An arginine on a surface loop is the most distinctive residue of the site studied here, on a MaoC-like domain-containing protein from Bosea. Nearby lie a polar patch of aspartate, asparagine and histidine, a short helical surface, and an exposed strand edge. The binder is a 69-residue minibinder. Nothing here is tested at the bench: structures and changes in binding alike come from a model.

The target sequence is: MVMTKPDTQRGLALADTVDGWRVPFVIGQELTAEIAFTPQSVRAFATLTNDTNPLHHDAAQAANTRFGGLIASGTQTTGLLLGSLANHIFPDNASLGLGCSFQLKKAVPADAIMTARWIVRTITPKPSLSGVIMTLDGGLLGETGVAFVEATATIAVMPHEALRRDRNRGAA

The starting design is: SEQKKKNRAEFLRLAGILINEAKGLPFAEDMLILDRIFSLFDLMSEPGESLFVEMIRTDKGWKWKIEVN

Predicted structure:
């Protein structure tokens, strides 16, 4: 049973299943979350990741740069963007990351309120994984809809039981 | 400008050294290397420049691609 056989309607297919598992996503589906930054969370994240860059720690030094104030680290912005995708999948499904890309276009102010948005682009059945391979386009968007970070992700999505039971902890 | 090209070239050289040092390290160290690359870009980039990073899982680890646009 393969989603690609009826070919002209995005996000619609007869019986979207793989080995009895109903694929829980459709092409064109939009997955969103709000991400709020604070100077405190930006400093805490940079400290946790051993990032001593004063742009994430020292408001006075950051104010004297072209950024005009504290900015979130690229690790925090990209990590939270990927985490928003994972949160849309994890409750009901297992997943494995296969690849990603990021375009860091604008520095994120340490007090920004952002929208993480992912759009499902392709879904390819992968019976050997008891699941699908999905590709998505993502963005970390400001209040006006301007992308500060653009992203892509390729992930395998499968039912929880598709992972081997004796190794259910997964890779750390 | 000539200084912008020099800064970009130096950033890419330093990023390449960091990625090469990450070879053979545990996955968690890859995220720390990525953080250092992002910090370098914040410090060295010009207004209007953007950073592209791609990571593809392979059977030997992660394959990296970095560009400045």
């Amino acid at each position: 049973m393969v989603m690609t056989k009826p070919d002209t309607q995005r996000g619609l297919a007869l019986a979207d299943t793989v080995d009895g598992w109903r694929v829980p996503f459709v092409i064109g589906q939009e997955l969103t979350a709000e991400i709020a930054f604070t100077p405190q969370s930006v400093r805490a994240f940079a400290t946790l990741t051993n990032d001593t860059n004063p742009l994430h720690h020292d408001a006075a030094q950051a104010a004297n740069t072209r950024f005009g104030g504290l900015i979130a680290s690229g690790t925090q912005t990209t990590g939270l963007l990927l985490g928003s995708l994972a949160n849309h999948i994890f409750p009901d499904n297992a997943s494995l990351g296969l690849g990603c890309s990021f375009q860091l276009k604008k520095a994120v102010p340490a007090d920004a309120i952002m929208t993480a948005r992912w759009i499902v682009r392709t879904i390819t059945p992968k019976p050997s994984l008891s699941g699908v391979i999905m590709t998505l386009d993502g963005g970390l968007l400001g209040e006006t809809g301007v992308a500060f970070v653009e992203a892509t992700a390729t992930i395998a999505v499968m039912p929880h039981e598709a992972l081997r039971r004796d190794r259910n902890r997964g890779a750390a | 400008s000539e200084q912008k090209k020099k800064n970009r070239a130096e950033f890419l050289r330093l990023a390449g050294i960091l990625i090469n040092e990450a070879k053979g390290l545990p996955f968690a160290e890859d995220m720390l290397i990525l953080d250092r690359i992002f910090s370098l870009f914040d410090l060295m980039s010009e207004p209007g420049e953007s950073l592209f990073v791609e990571m593809i899982r392979t059977d030997k680890g992660w394959k990296w691609k970095i560009e400045v646009n």

The binder's second helix sets F38 against the target's G74, T75, T78 and L104, while its D35 and S39 meet the target's D51. The following binder loop passes the target's R66, and the binder's first strand pairs with the target's strand from L98 to L104. Each step makes one or more swaps in the running best, initially the starting design, and only predicted improvements are carried forward.

Seemingly, the M55E+R57K variant has far lower affinity than the running best, by prediction. The binder's M55 and R57 pair through their backbones with the target's C100 and L98, and R57 also rests on L98 and hydrogen-bonds to the G97 backbone. The variant has no reliable pose. Backbone pairing needs no particular side chain, so the new charge at 55 or the lost guanidinium group at 57 may be responsible.

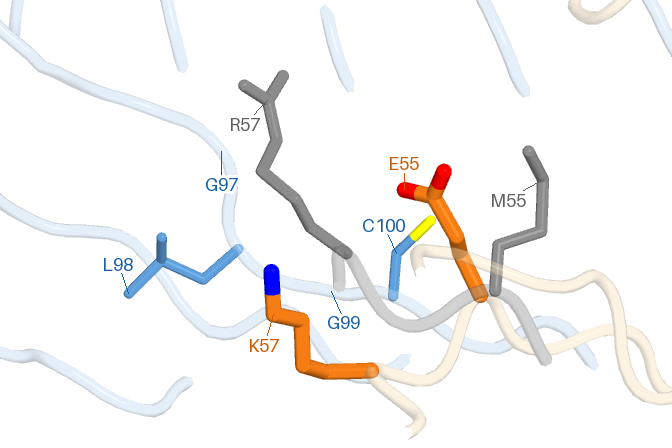
M55E+R57K, laid onto the earlier design's pose beside target G97 to C100, with old side chains gray, new ones orange and target residues blue. Each close-up shows one of several predicted models, with close polar atoms joined by dashes; the text counts only contacts that most of the models share.

Predicted binding, given D42V+E54D, drops steeply. The binder's D42 grazes the target's N53, H56, F67 and their neighbours, and its E54 lies against the target's S101. The model cannot place the variant with confidence. Valine suits helices poorly and aspartate suits strands poorly, so either swap could unsettle the binder itself.

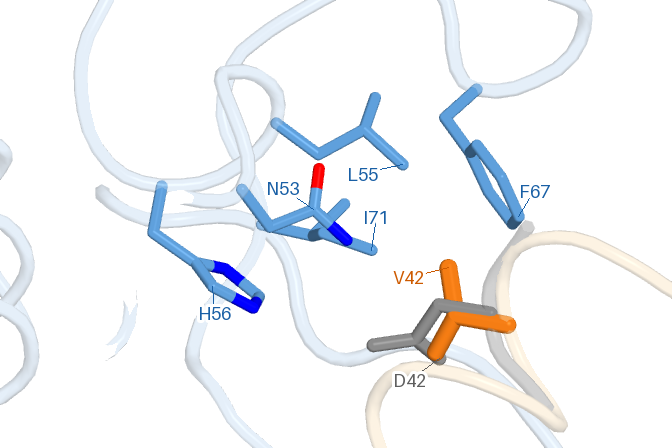
D42V near target N53, L55, H56, F67 and I71.

E46L+E54I: a worse binder in the model. Binder position 46 only brushes the target's R66 before and after, I54 keeps the contact with the target's S101, and the binder's M55 gains packing on the target's C100. These contacts do not explain the loss, though trading two exposed charges for hydrophobic groups may be unfavorable.

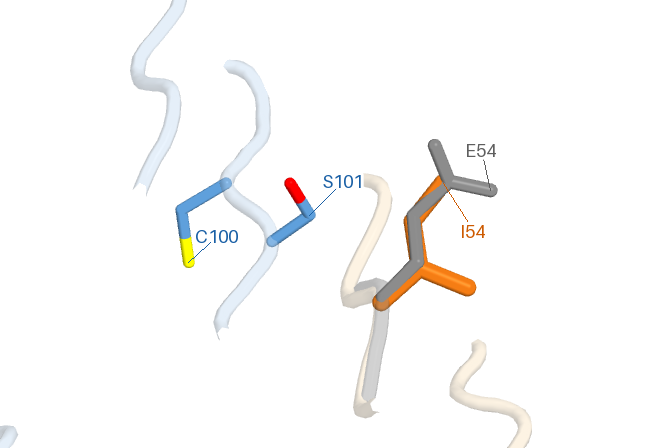
E54I beside target C100 and S101.

The S50Q variant is predicted to be about as able to bind as the running best. Like serine, glutamine hydrogen-bonds to the target's Q103 and lies against K105. It gives up packing on Q103, while the binder's N69 gains a hydrogen bond there. Either polar side chain seems adequate, and S50 stays.

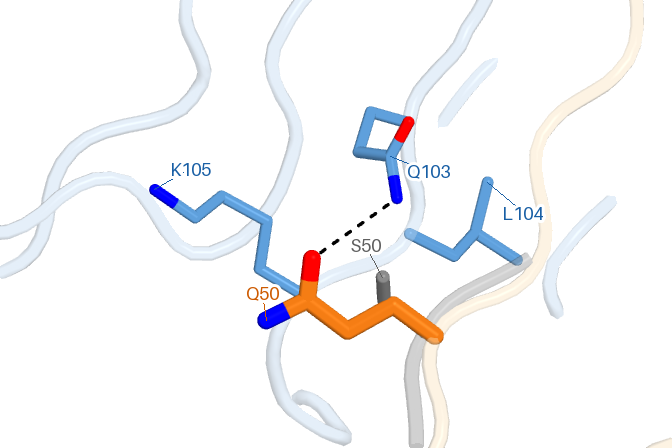
S50Q with target Q103, L104 and K105.

The S39A variant's computed affinity is lower than that of the running best. The binder's serine hydrogen-bonds to the target's D51, whereas alanine hardly reaches D51 or N53, and the binder's D35 also loses its packing on D51. A new backbone bond from binder L51 to target Q103 does not compensate. This isolated swap suggests that position 39 needs a polar partner for the patch.

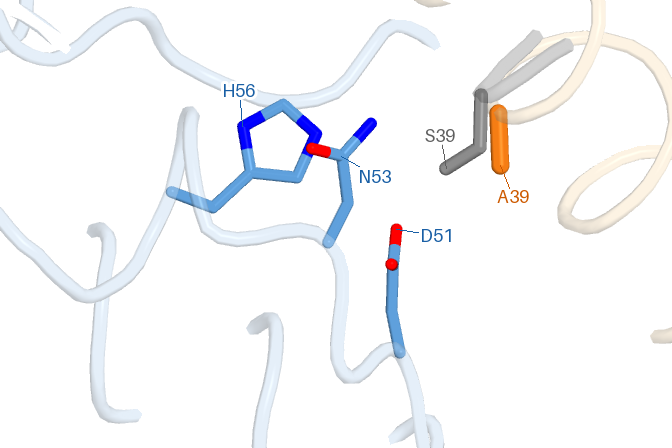
S39A facing target D51, N53 and H56.

With S39N+L51Q+F52W, modelled binding drops. Beyond the serine's hydrogen bond, the swaps affect the binder's L51, which pairs with and packs against the target's L104, and its F52, which covers the target's S101 and Q103. No dependable pose emerges, so asparagine at 39 cannot be judged apart from the strand changes.

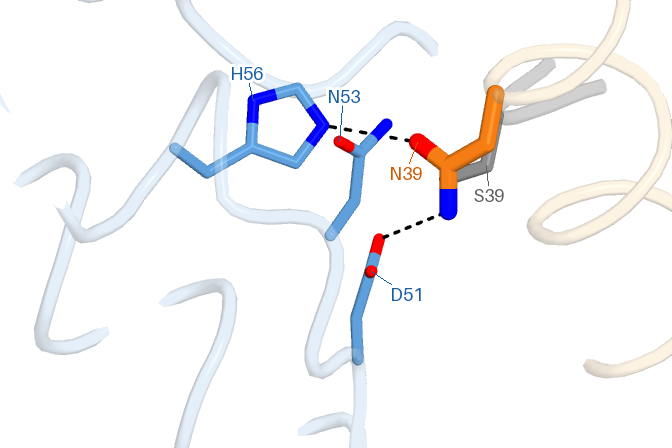
S39N near target D51, N53 and H56.

E54W: a worse binder, by prediction. The binder's glutamate rests on the target's S101, and with tryptophan the complex becomes uncertain. This single swap shows that the position matters despite its modest contact. A flexible, charged side chain may suit this small polar neighbour better than a bulky ring.

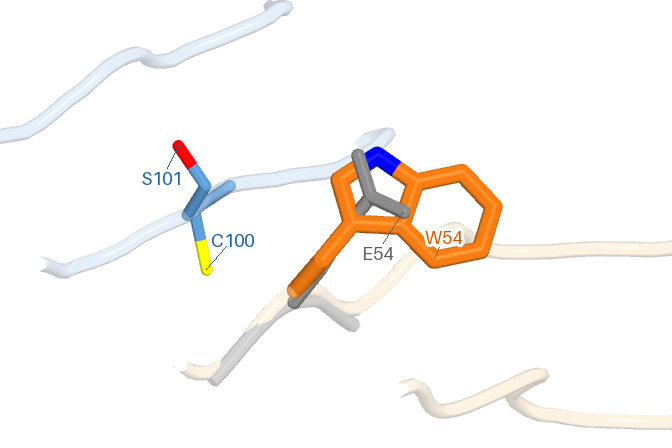
E54W beside target C100 and S101.

F38L+S45A+E46M is expected to leave the binder much less able to bind. The binder's F38 fills the space by the target's G74, T75, T78 and L104, its S45 hydrogen-bonds to the target's R66 through backbone and side chain, and its E46 skims that arginine. The variant cannot be placed reliably. Leucine may fill the space poorly, but the loop swaps could contribute too.

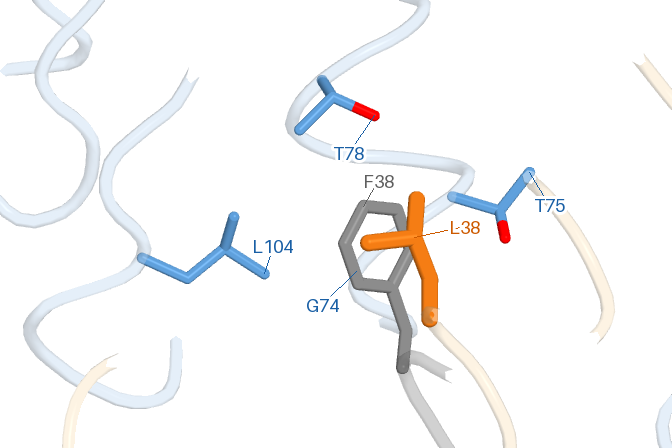
F38L with target G74, T75, T78 and L104.

The L32M+S39D variant has higher predicted affinity and becomes the running best. Binder position 32 goes from a faint touch on the target's T49 to no lasting contact. Where S39 bonded to the target's D51, D39 hydrogen-bonds to the target's N53 and H56 and packs against N53. Those donors suit a carboxylate, apparently enough to offset the like charge of D51 and the packing lost by the binder's L43 and L51. The contacts point to D39, although the swaps are not separated.

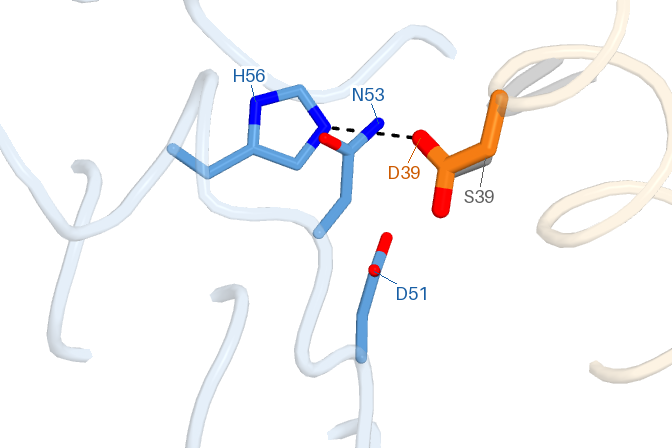
S39D among target D51, N53 and H56.

Computed binding, given P47E, stays roughly level. The binder's proline lies against the target's R66, but glutamate scarcely reaches it, so the opposite charges form no salt bridge. Binder L43 gains packing on target L55, while binder S50 loses it on target K105. P47 is kept.

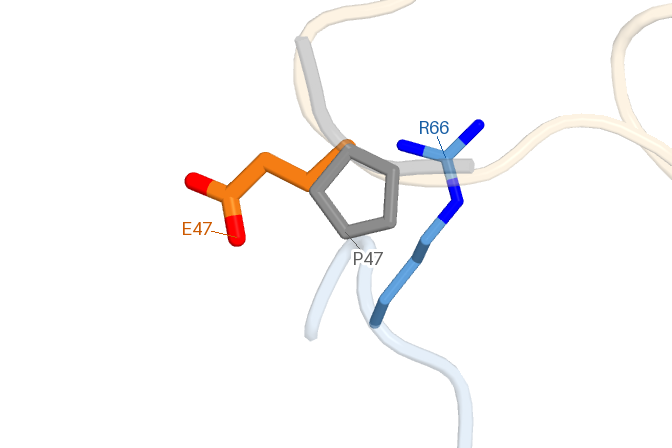
P47E near target R66.

D35L+S45E+P47L: a worse binder, as modelled. Leucine at 35 removes a like charge beside the target's D51 and packs on T49 and D51, but bonds to T75 only through its backbone. Binder E45 loses the serine's bonds to the target's R66, and L47 makes no steady contact. The backbones of binder D42 and M44 take up R66 instead. Relieving one repulsion and offering the arginine an acid evidently do not suffice in this combination.

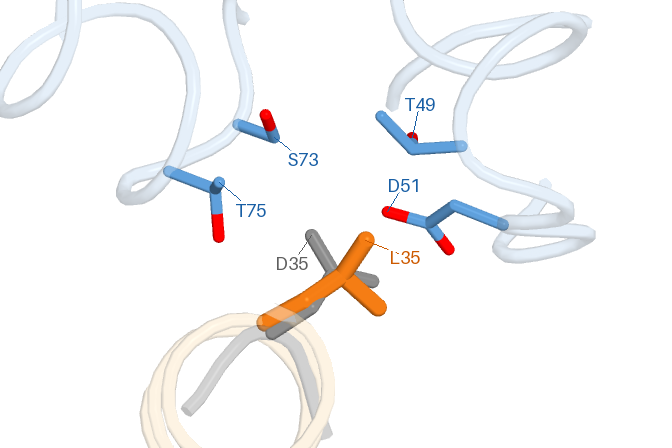
D35L with target T49, D51, S73 and T75.

F38W+L51I is predicted to leave the binder far less able to bind. The binder's F38 packs by the target's G74, and its L51 pairs with the target's L104; the variant has no trustworthy pose. Tryptophan may be too large for a space that fits phenylalanine, though the branched isoleucine nearby could share the blame.

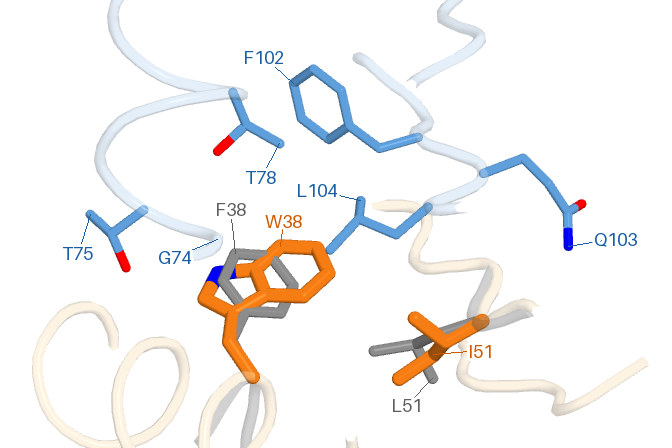
F38W+L51I against target G74, T75, T78 and F102 to L104.

The modelled affinity of E49R+N69D is lower than that of the running best. Binder position 49 remains marginal, but now brings a positive charge near the target's K105. The binder's N69, which hydrogen-bonds to the target's Q103 in the running best, becomes an aspartate that hardly meets it. Either charge change might be the cause.

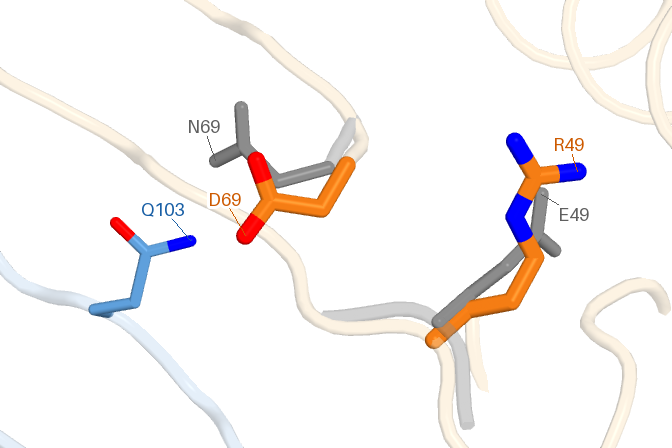
E49R+N69D with target Q103.

Given S45T, predicted binding drops. Threonine keeps the backbone bond to the target's R66 but loses the side-chain bond, while the binder's D42 gains a backbone bond to R66 and packing on the target's F67. The balance of contacts does not settle the matter; a branched side chain may suit this loop's shape poorly.

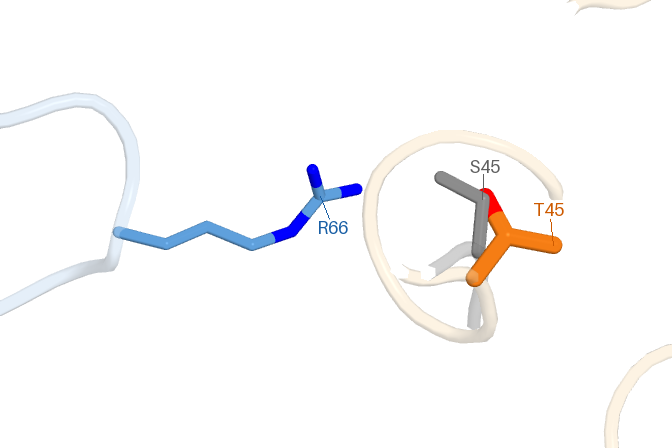
S45T beside target R66.

D30Q: a better binder by prediction, and the new running best. Neither side chain holds a contact with the target. Elsewhere, binder R36 gains a hydrogen bond to the backbone of target N50, and binder F38 loses packing on target T78. The benefit is presumably indirect, perhaps because glutamine favors a helix more than aspartate does, or because it removes a negative charge.

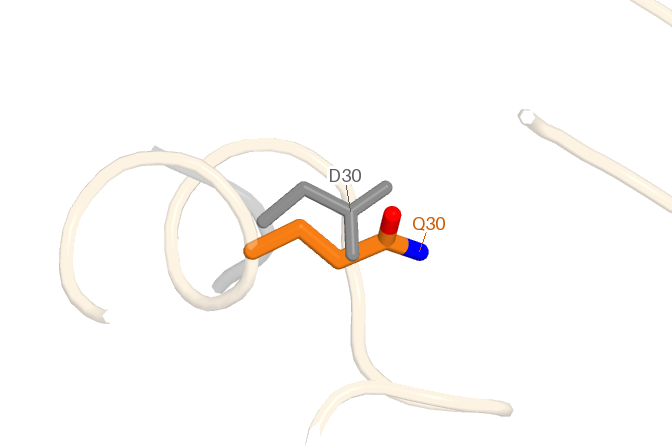
D30Q, with no target residue close enough to be drawn.

S45Y+E46K+E54K is expected to leave the binder much less able to bind. The swaps put a large ring and a positive charge beside the target's R66, where serine was hydrogen-bonded, and reverse the charge resting on the target's S101. With no reliable pose, crowding and repulsion remain conjectures.

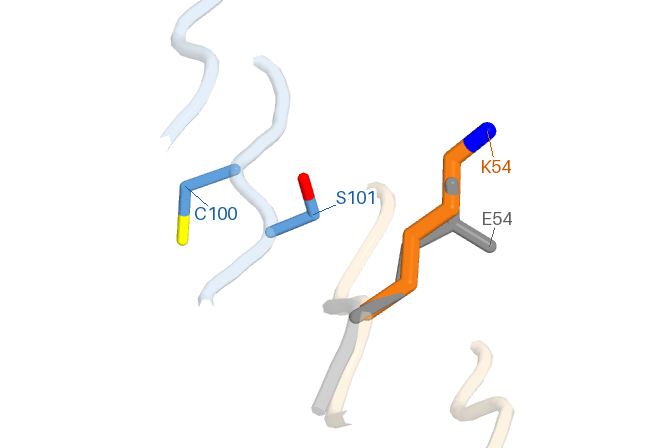
E54K beside target C100 and S101.

The F38Y+D39S+K60E variant has far lower computed affinity. Tyrosine keeps the ring's packing and adds a hydrogen bond to the target's T78, while binder position 60 stays clear of the target. Serine at 39 returns to the target's D51, abandoning N53 and H56. The binder also loses R36's bond to target N50 and D42's packing on target I71. The result fits a preference for D39, though burying the tyrosine hydroxyl may also cost something.

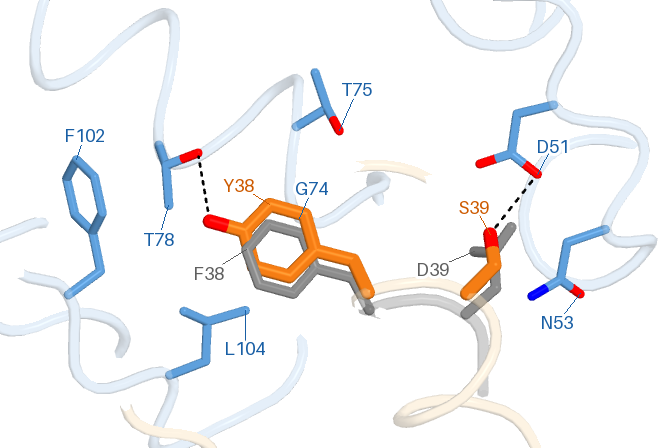
F38Y+D39S with target D51, N53, G74, T75, T78, F102 and L104.

Predicted binding, given S45P+I56T+N69Q, rises, and all three swaps are kept. Proline packs against the target's R66 in place of the serine's hydrogen bonds, while the backbone of binder D42 bonds to that arginine. Binder T56, like isoleucine, only skims the target's L98 and G99, and Q69 gives up the bond to the target's Q103. Binder M55 gains packing on target C100, while the contacts of binder R36 and P47 lapse. The new D42 and M55 contacts also appear in weaker variants, so they cannot alone explain the gain. Proline may stiffen the loop usefully, but no swap is isolated.

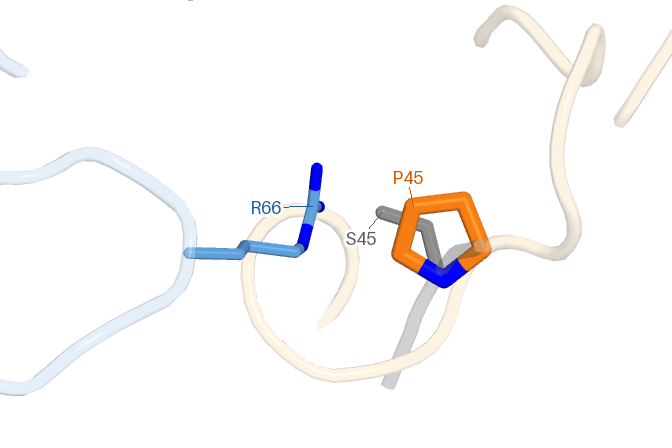
S45P beside target R66.

This variant is the best overall, carrying D30Q+L32M+S39D+S45P+I56T+N69Q. It is predicted to bind far better than the starting design, and its interface is modelled with confidence.

The final sequence is: SEQKKKNRAEFLRLAGILINEAKGLPFAEQMMILDRIFDLFDLMPEPGESLFVEMTRTDKGWKWKIEVQ

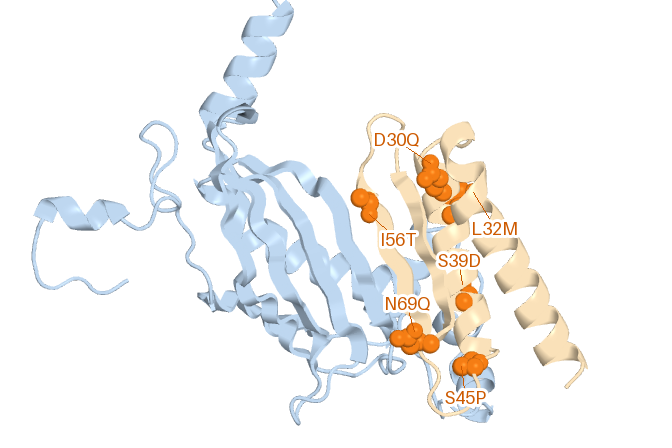
The final complex, with the target pale blue, the binder pale orange and side chains that differ from the start as orange spheres.

For this target, the predictions favor a binder that extends the exposed strand and lays a helix beside it. The backbones of binder L51, V53, M55 and R57 pair with target L104, F102, C100 and L98. Binder S50 supplies a polar partner for target Q103, F52 covers S101 and Q103, and R57 and W62 rest on target L98. Glutamate is favored at binder position 54, where every replacement fares worse, though only tryptophan is tried alone.

On the helix, the predictions favor phenylalanine at 38 against the target's G74, T75 and L104; variants containing leucine, tryptophan or tyrosine there all fare far worse, always alongside other swaps. Position 39 appears to need a hydrogen-bonding side chain, preferably aspartate facing the target's N53 and H56, and alanine is disfavored. Binder D35 and D42 remain as contacts to target T75 and to target R66, F67 and I71, and glutamine is preferred over aspartate at 30, away from the interface. Beside the target's R66, serine or proline at 45 is favored, while threonine is best avoided and the acids tried at 45 and 47 bring no predicted benefit.